Substitutions in a minibinder designed against a DUF600 family protein

The target was a DUF600 family protein from Gimesia chilikensis.

Target sequence: MDESEFQQRQGEIYNALASAVIGSLPEEWDVAQLRLGTAEVKDESISLSHELVNPKLDRGLVTAMPNDDVYEQTGRLQSLFREYGQLWLKATLEVSWDYDQEQWRFAMNYEYDSA

Starting binder sequence: LHRIRTIVIFYGDYIFRVPVEIDGDRARVDVRAYKNGREVDIDSRIRVRLDGNELEIEIEIDIDVDGREEHIEIEIEARFIDPDDTEISVRLRR

Modelled complex:
Amino acid sequence: MDESEFQQRQGEIYNALASAVIGSLPEEWDVAQLRLGTAEVKDESISLSHELVNPKLDRGLVTAMPNDDVYEQTGRLQSLFREYGQLWLKATLEVSWDYDQEQWRFAMNYEYDSA
Amino acid sequence: LHRIRTIVIFYGDYIFRVPVEIDGDRARVDVRAYKNGREVDIDSRIRVRLDGNELEIEIEIDIDVDGREEHIEIEIEARFIDPDDTEISVRLRR
């Protein structure tokens, strides 16, 4: 898989994941972060922690439960990065309601282990 | 007060979904297993210990799918250092 194909597949997953996150939110939320953490698990497995928070409430201590579609898309994201040969330590997807455009926007940020 | 965190473990053809709810000084933990995208029935035993900012979870799972039996042990340790930074360690054994 080359970099161009990888970036294209990322974009497809981002759109689906953002939609799934938005569908998981309480109605009154106009912003949320899906916070993901990876770790290699001994004995040939990988773990992916999920926390869905509203960063405007109680300094991010108020959480919601992701729906099944979120887990499906985060699984796709993990598989894509594994196929490409990259491993991030943390990923944060933020969704926010744009009141001027009356639509949701999203942004993805990764943290990698630095050498 | 009420925090929800889900640890998903990818192990071969299996996906284990481990939701963790922390409410004050109590923790509730569940486990569900999926094979090839479909939830499978499991027989599980879960031990949970929450001590200050440290959480220990031990899960023993017995799976019988299509006549194949598997026993899996999962150990999860988490330390809540600050609201934005949690150390999580997972160990899985067959």

None of these binders was made or assayed; all structures and effects on binding are computed predictions.

(1) The first variant carried R3K. In the starting design, the initial parent, R3 lay in the binder's first strand, formed a salt bridge with target E51 and rested against target L61. With R3K, predicted binding went down, and the parent was kept. Lysine preserved the salt bridge but lost the L61 contact, suggesting that arginine's larger side chain offered useful packing as well as charge.

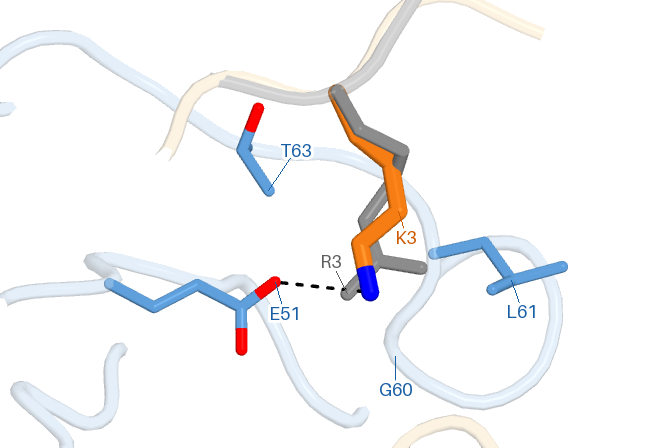
R3K near target E51, L61 and T63, with the old side chain in gray, the new one in orange and target residues in blue. Here and below, any dashes link polar atoms that lie close in one sampled model; the text follows the consensus of the predictions, so the two can differ.

(2) R3D reversed the charge of the same arginine beside target E51 and L61. In predicted binding, the advantage went to the parent. D3 placed a negative charge near E51 and did not reach L61, although binder R5 gained packing against E51. Repulsion and lost packing probably both contributed.

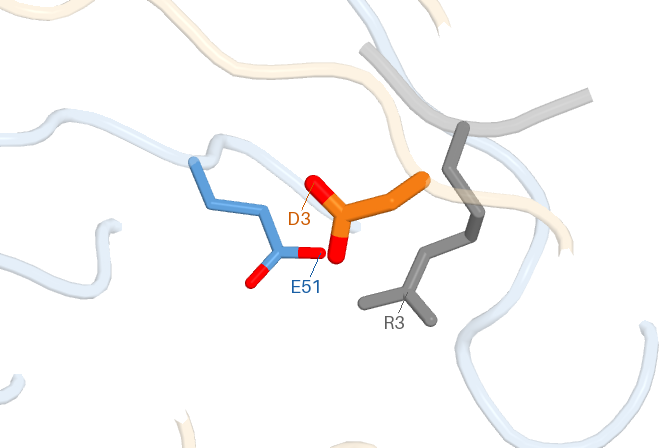
R3D beside target E51, with the parent superposed on the variant's pose.

(3) This variant combined I9E in the first strand with D85E and L92I in the eighth. I9 had grazed target S45, I46 and S47, D85 had formed a salt bridge with target K90, and L92 had brushed target D43 and S45. The combination was predicted to be roughly neutral for binding and was not adopted. E9 hydrogen-bonded to both serines and packed against S47, E85 had no lasting contact, and I92 remained peripheral. Gains and losses may have cancelled.

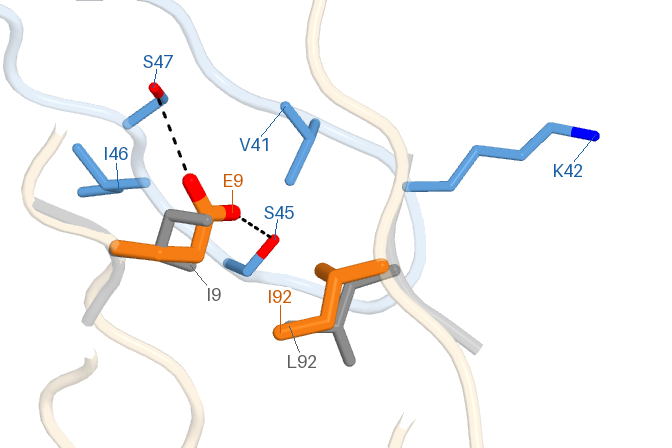
I9E and L92I near target V41, K42, S45, I46 and S47.

(4) D84Q replaced a loop aspartate that formed a salt bridge with target R35. It did essentially nothing to modelled binding, and the parent stood. Q84 hydrogen-bonded to the backbone of target R59, and binder Y11 gained contact with target E44. Either these compensated for the salt bridge or it had contributed little.

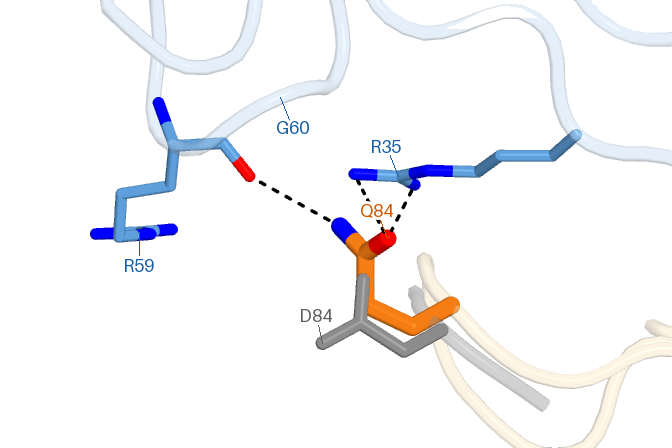
D84Q with target R35, R59 and G60.

(5) I9V, R17F and R91S were introduced together. I9 lightly touched target S45 to S47; R17, in the second strand, formed a salt bridge with target D68 and lay against target Y71; and R91, in the eighth, sat near the like-charged target K42. The substitutions left a far weaker predicted binder, which was discarded. No reliable bound arrangement emerged. Loss of the D68 salt bridge was a plausible cause, but R17F was not examined alone.

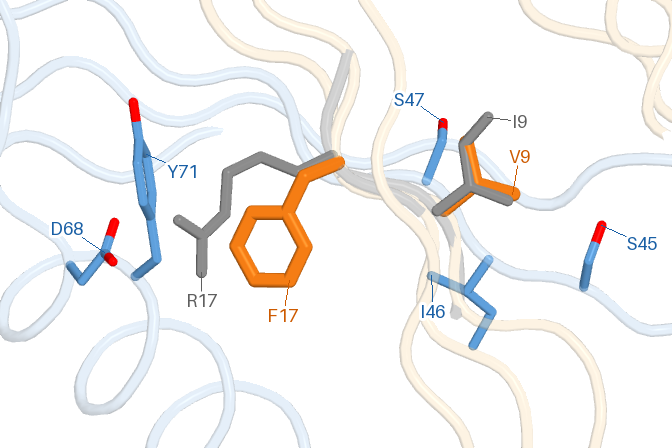
R17F and I9V with target S45, I46, S47, D68 and Y71.

(6) Y11D replaced a first-strand tyrosine that packed against target S45. The computed result was an improvement in binding, and this variant became the parent. D11 formed a hydrogen bond with S45. A short carboxylate, a good acceptor for the serine hydroxyl, probably suited this polar spot better than an aromatic ring, despite the acidic target residues preceding S45.

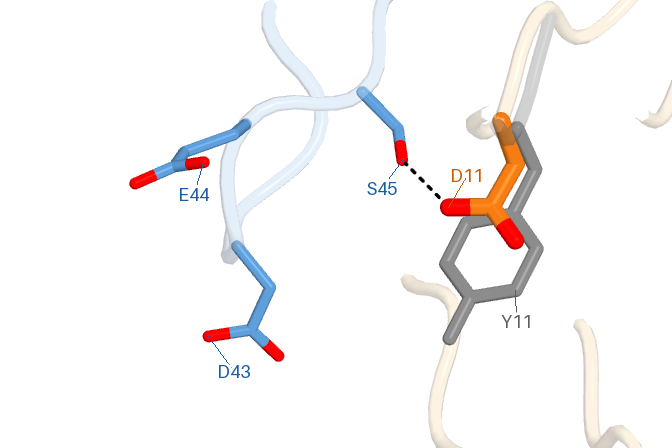
Y11D beside target D43, E44 and S45.

(7) V90Y enlarged an eighth-strand valine that sat against target V41 and S47 in the new parent. Predicted binding fell sharply, and valine was retained. The variant could not be placed on the target with confidence. The space occupied by a compact valine was probably too tight for a phenol ring.

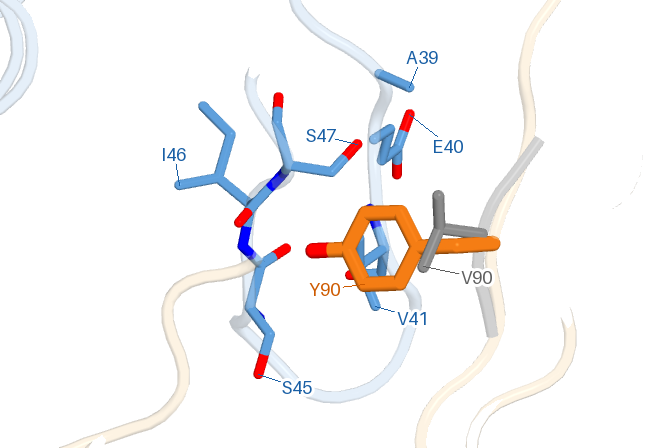
V90Y near target V41, S45 and S47, with the variant superposed on the parent's pose.

(8) V90A shortened the same valine next to target V41 and S47. The comparison of predicted binding favored the parent. A90 made only glancing contact with target A39, E40 and S47. Together with the tyrosine result, this suggested a preference for intermediate size, with underfilling the site less costly than overfilling it.

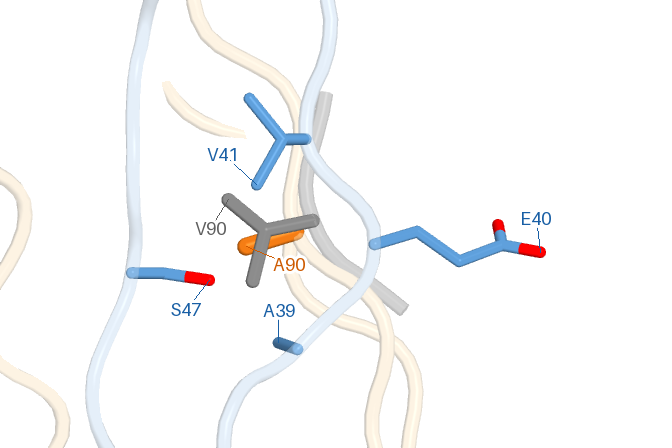
V90A with target A39, E40, V41 and S47.

(9) L92G removed an eighth-strand side chain that only skimmed target V41, K42 and D43. It was predicted to be highly detrimental to binding and was rejected. G92 still brushed V41 and D43, so the contacts did not explain so large a loss. Glycine is flexible and forms strands poorly, and may have loosened the binder's own sheet.

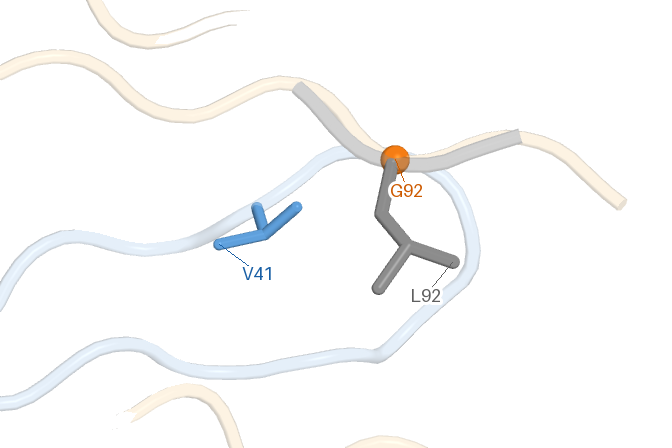
L92G next to target V41.

(10) T6V exchanged a hydroxyl for a methyl group in the first strand. T6 paired with target H50 through backbone hydrogen bonds, and both hydrogen-bonded to and packed against target Y71. The substitution greatly reduced modelled binding and was dropped. No dependable complex was obtained. Because valine closely matches threonine in shape, the loss pointed to the hydroxyl and its likely role in bonding to Y71.

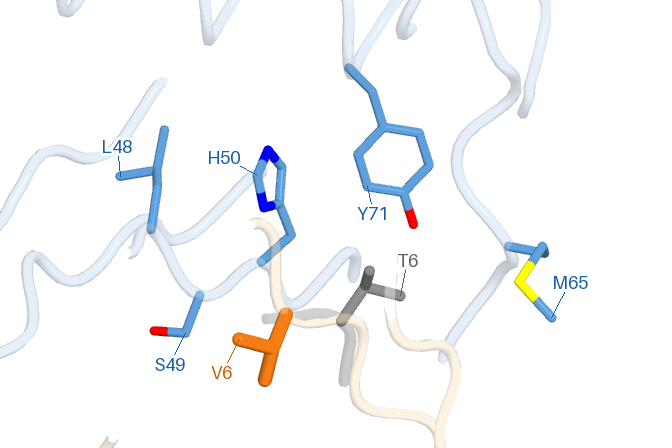
T6V among target L48, H50, M65 and Y71.

(11) V8R altered a first-strand valine whose backbone paired with target L48 and whose side chain lay against target H50 and Y71. Swapping in arginine left a much weaker binder in the prediction, so the parent remained. The variant's position on the target was uncertain. A long, charged side chain probably could not fit against these rings without disturbing the strand pairing.

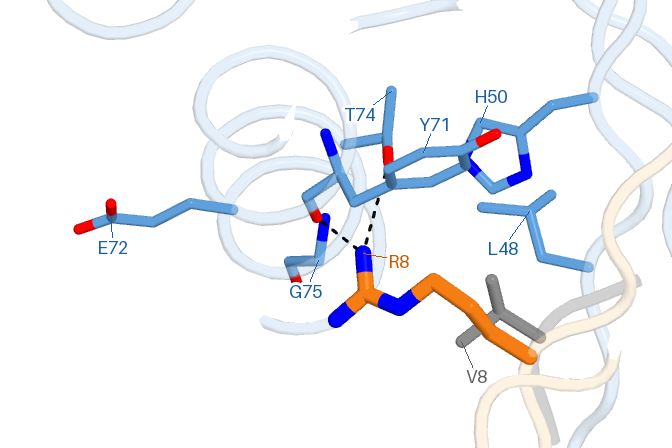
V8R among target L48, H50, Y71 and G75.

(12) F10Y added a hydroxyl to a first-strand ring that contacted target I46, L48 and G75, while its backbone paired with I46. For predicted binding this was an improvement, and the variant, now carrying Y11D and F10Y, became the parent. Y10 kept those interactions and also reached target Q78. The gain may have come from extending the ring toward a polar neighbor without sacrificing packing, although no new hydrogen bond was seen.

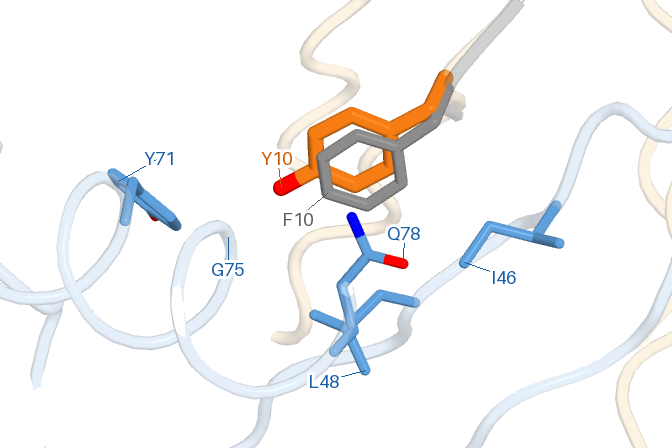
F10Y with target I46, L48, G75 and Q78.

(13) R5K changed a first-strand arginine that both packed against target E51 and formed a salt bridge with it. Computed binding stayed about level, and the substitution was not carried forward. K5 kept the salt bridge without the packing, so arginine's extra bulk appeared to matter less here than at binder position 3.

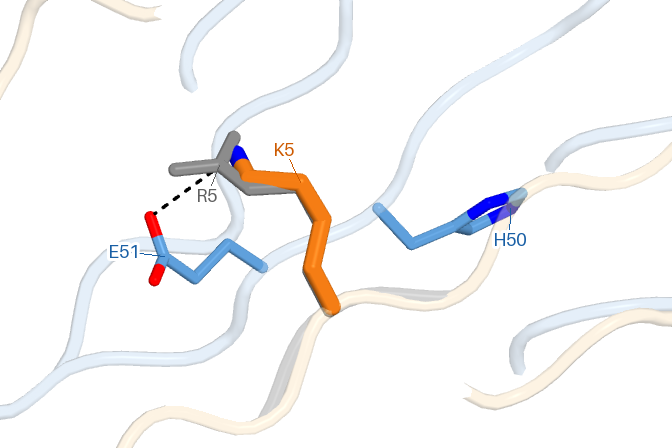
R5K beside target H50 and E51.

(14) H2T, R3Y and I9E were combined in the first strand. In the parent, H2 made a backbone hydrogen bond to target T63, R3 leaned on target L61, and I9 grazed target I46 and S47. The parent held a large advantage in predicted binding and was kept. The variant had no well-defined binding mode. I9E had been tolerated in variant 3 and other R3 replacements had fared poorly, which cast suspicion on R3Y, but the effects could not be separated.

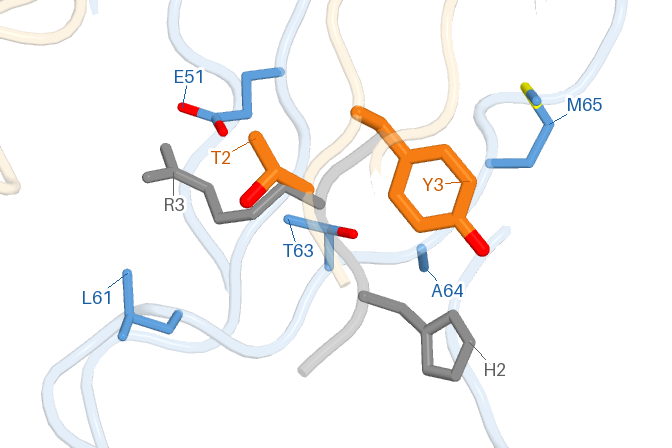
R3Y and H2T near target E51, L61, T63 and M65, with the variant superposed on the parent's pose.

(15) R91W replaced an eighth-strand arginine in marginal contact with target V41. It was predicted to be detrimental to binding and was set aside. W91 made no persistent target contact, and binder Y10 lost its packing against target L48. The bulky ring may have acted indirectly, by shifting how the binder's sheet sat on the target.

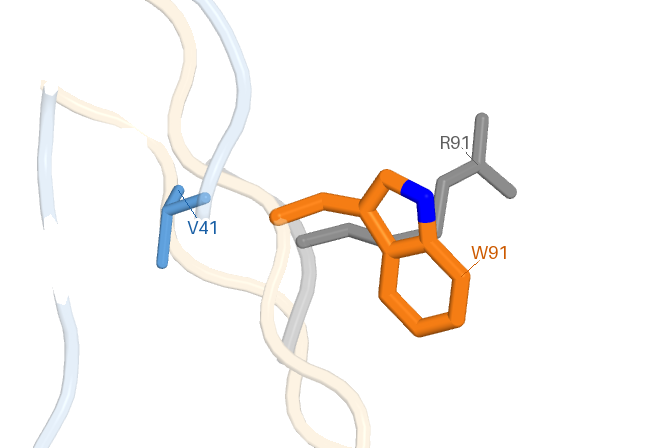
R91W near target V41.

(16) L1D changed the binder's N-terminal loop residue, which rested on target D58 and L61. Its effect on expected binding was negligible, and the parent was unchanged. D1 still contacted L61 but brought its charge close to D58. A mobile chain end may have accommodated this repulsion at little cost.

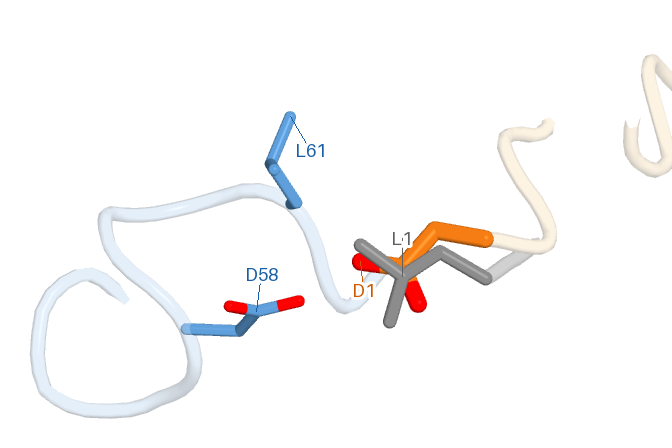
L1D with target D58 and L61.

(17) D84E lengthened the loop aspartate that was salt-bridged to target R35. The exchange left an about equally good predicted binder and was not retained. E84 scarcely reached R35, while binder D85 gained a salt bridge with target K90. As with D84Q, the R35 pairing seemed dispensable, perhaps because other polar contacts could stand in for it.

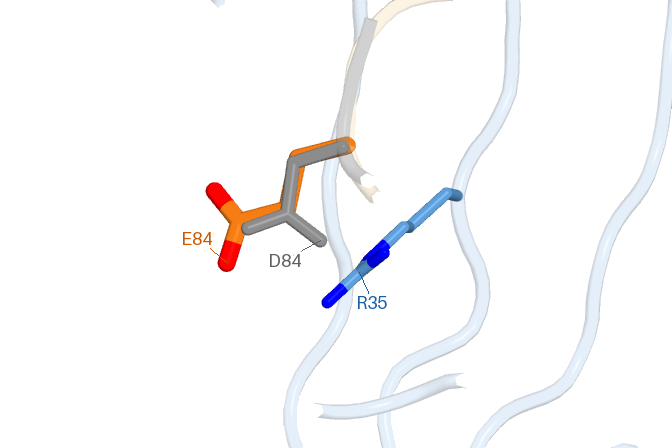
D84E beside target R35.

(18) This variant combined L1D, R5I and A78I. L1 contacted target D58 and L61, R5 packed and formed a salt bridge with target E51, and A78, in the seventh strand, had no stable target contact. The predicted outcome was an improvement in binding, and all three were kept. D1 lay against L61, I5 packed against E51 without a salt bridge, and I78 still made no lasting contact, so the contacts did not explain the gain. Since L1D alone had been neutral, the strand-favoring isoleucines may have helped by stabilizing the binder's sheet, but neither was examined separately.

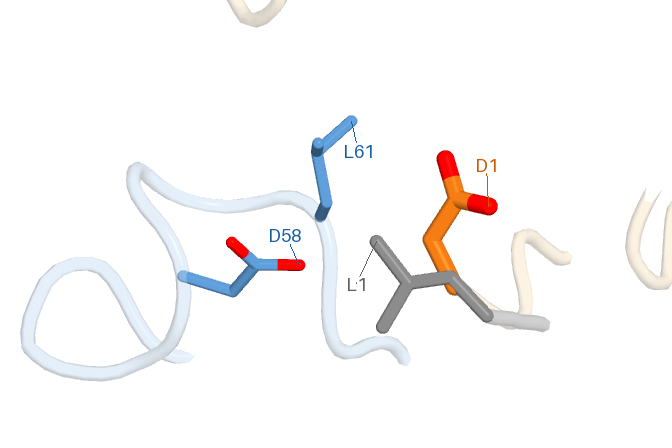
The L1D substitution of this variant, with target D58 and L61.

Variant 18 was the best design overall. It carried L1D, R5I, F10Y, Y11D and A78I, had a confidently modelled interface, and was predicted to bind far better than the starting design.

Final binder sequence: DHRIITIVIYDGDYIFRVPVEIDGDRARVDVRAYKNGREVDIDSRIRVRLDGNELEIEIEIDIDVDGREEHIEIEIEIRFIDPDDTEISVRLRR

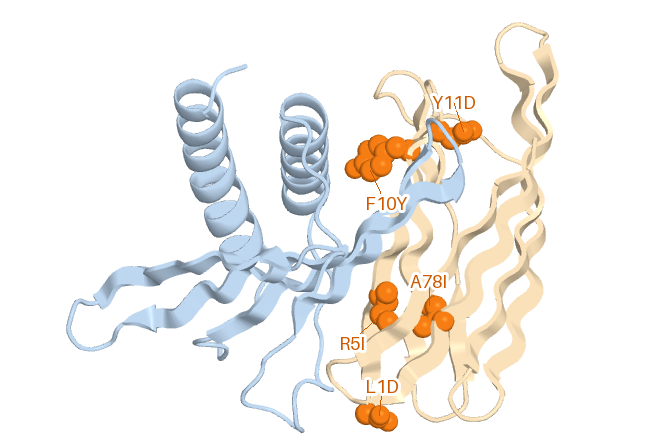
The final complex, with the target in pale blue, the binder in pale orange and side chains that differ from the start as orange spheres.

Overall, the predictions favored a binder whose first strand paired with the target, joining the backbones of binder positions 6, 8 and 10 to target H50, L48 and I46, respectively. The preferred side chains were threonine at 6, to hydrogen-bond with target Y71; compact, nonpolar valine at 8, against target H50 and Y71; tyrosine at 10, over target I46 and G75; and a short hydrogen-bond acceptor, aspartate, at 11, facing target S45.

Around this core, the models favored arginine at binder position 3, reaching target E51 and L61, and a valine-sized residue at 90, against target V41 and S47. Binder H2 and I4 made backbone hydrogen bonds to target T63, and binder R17 engaged target D68 and Y71, although none was varied alone. Binder positions 1, 5 and 84 were more tolerant, and the salt bridges at 5 and 84 appeared optional. The predictions argued against removing the hydroxyl at 6, a long charged residue at 8, lysine or aspartate at 3, tyrosine or alanine at 90, tryptophan at 91 and glycine at 92, even though the last two positions hardly touched the target.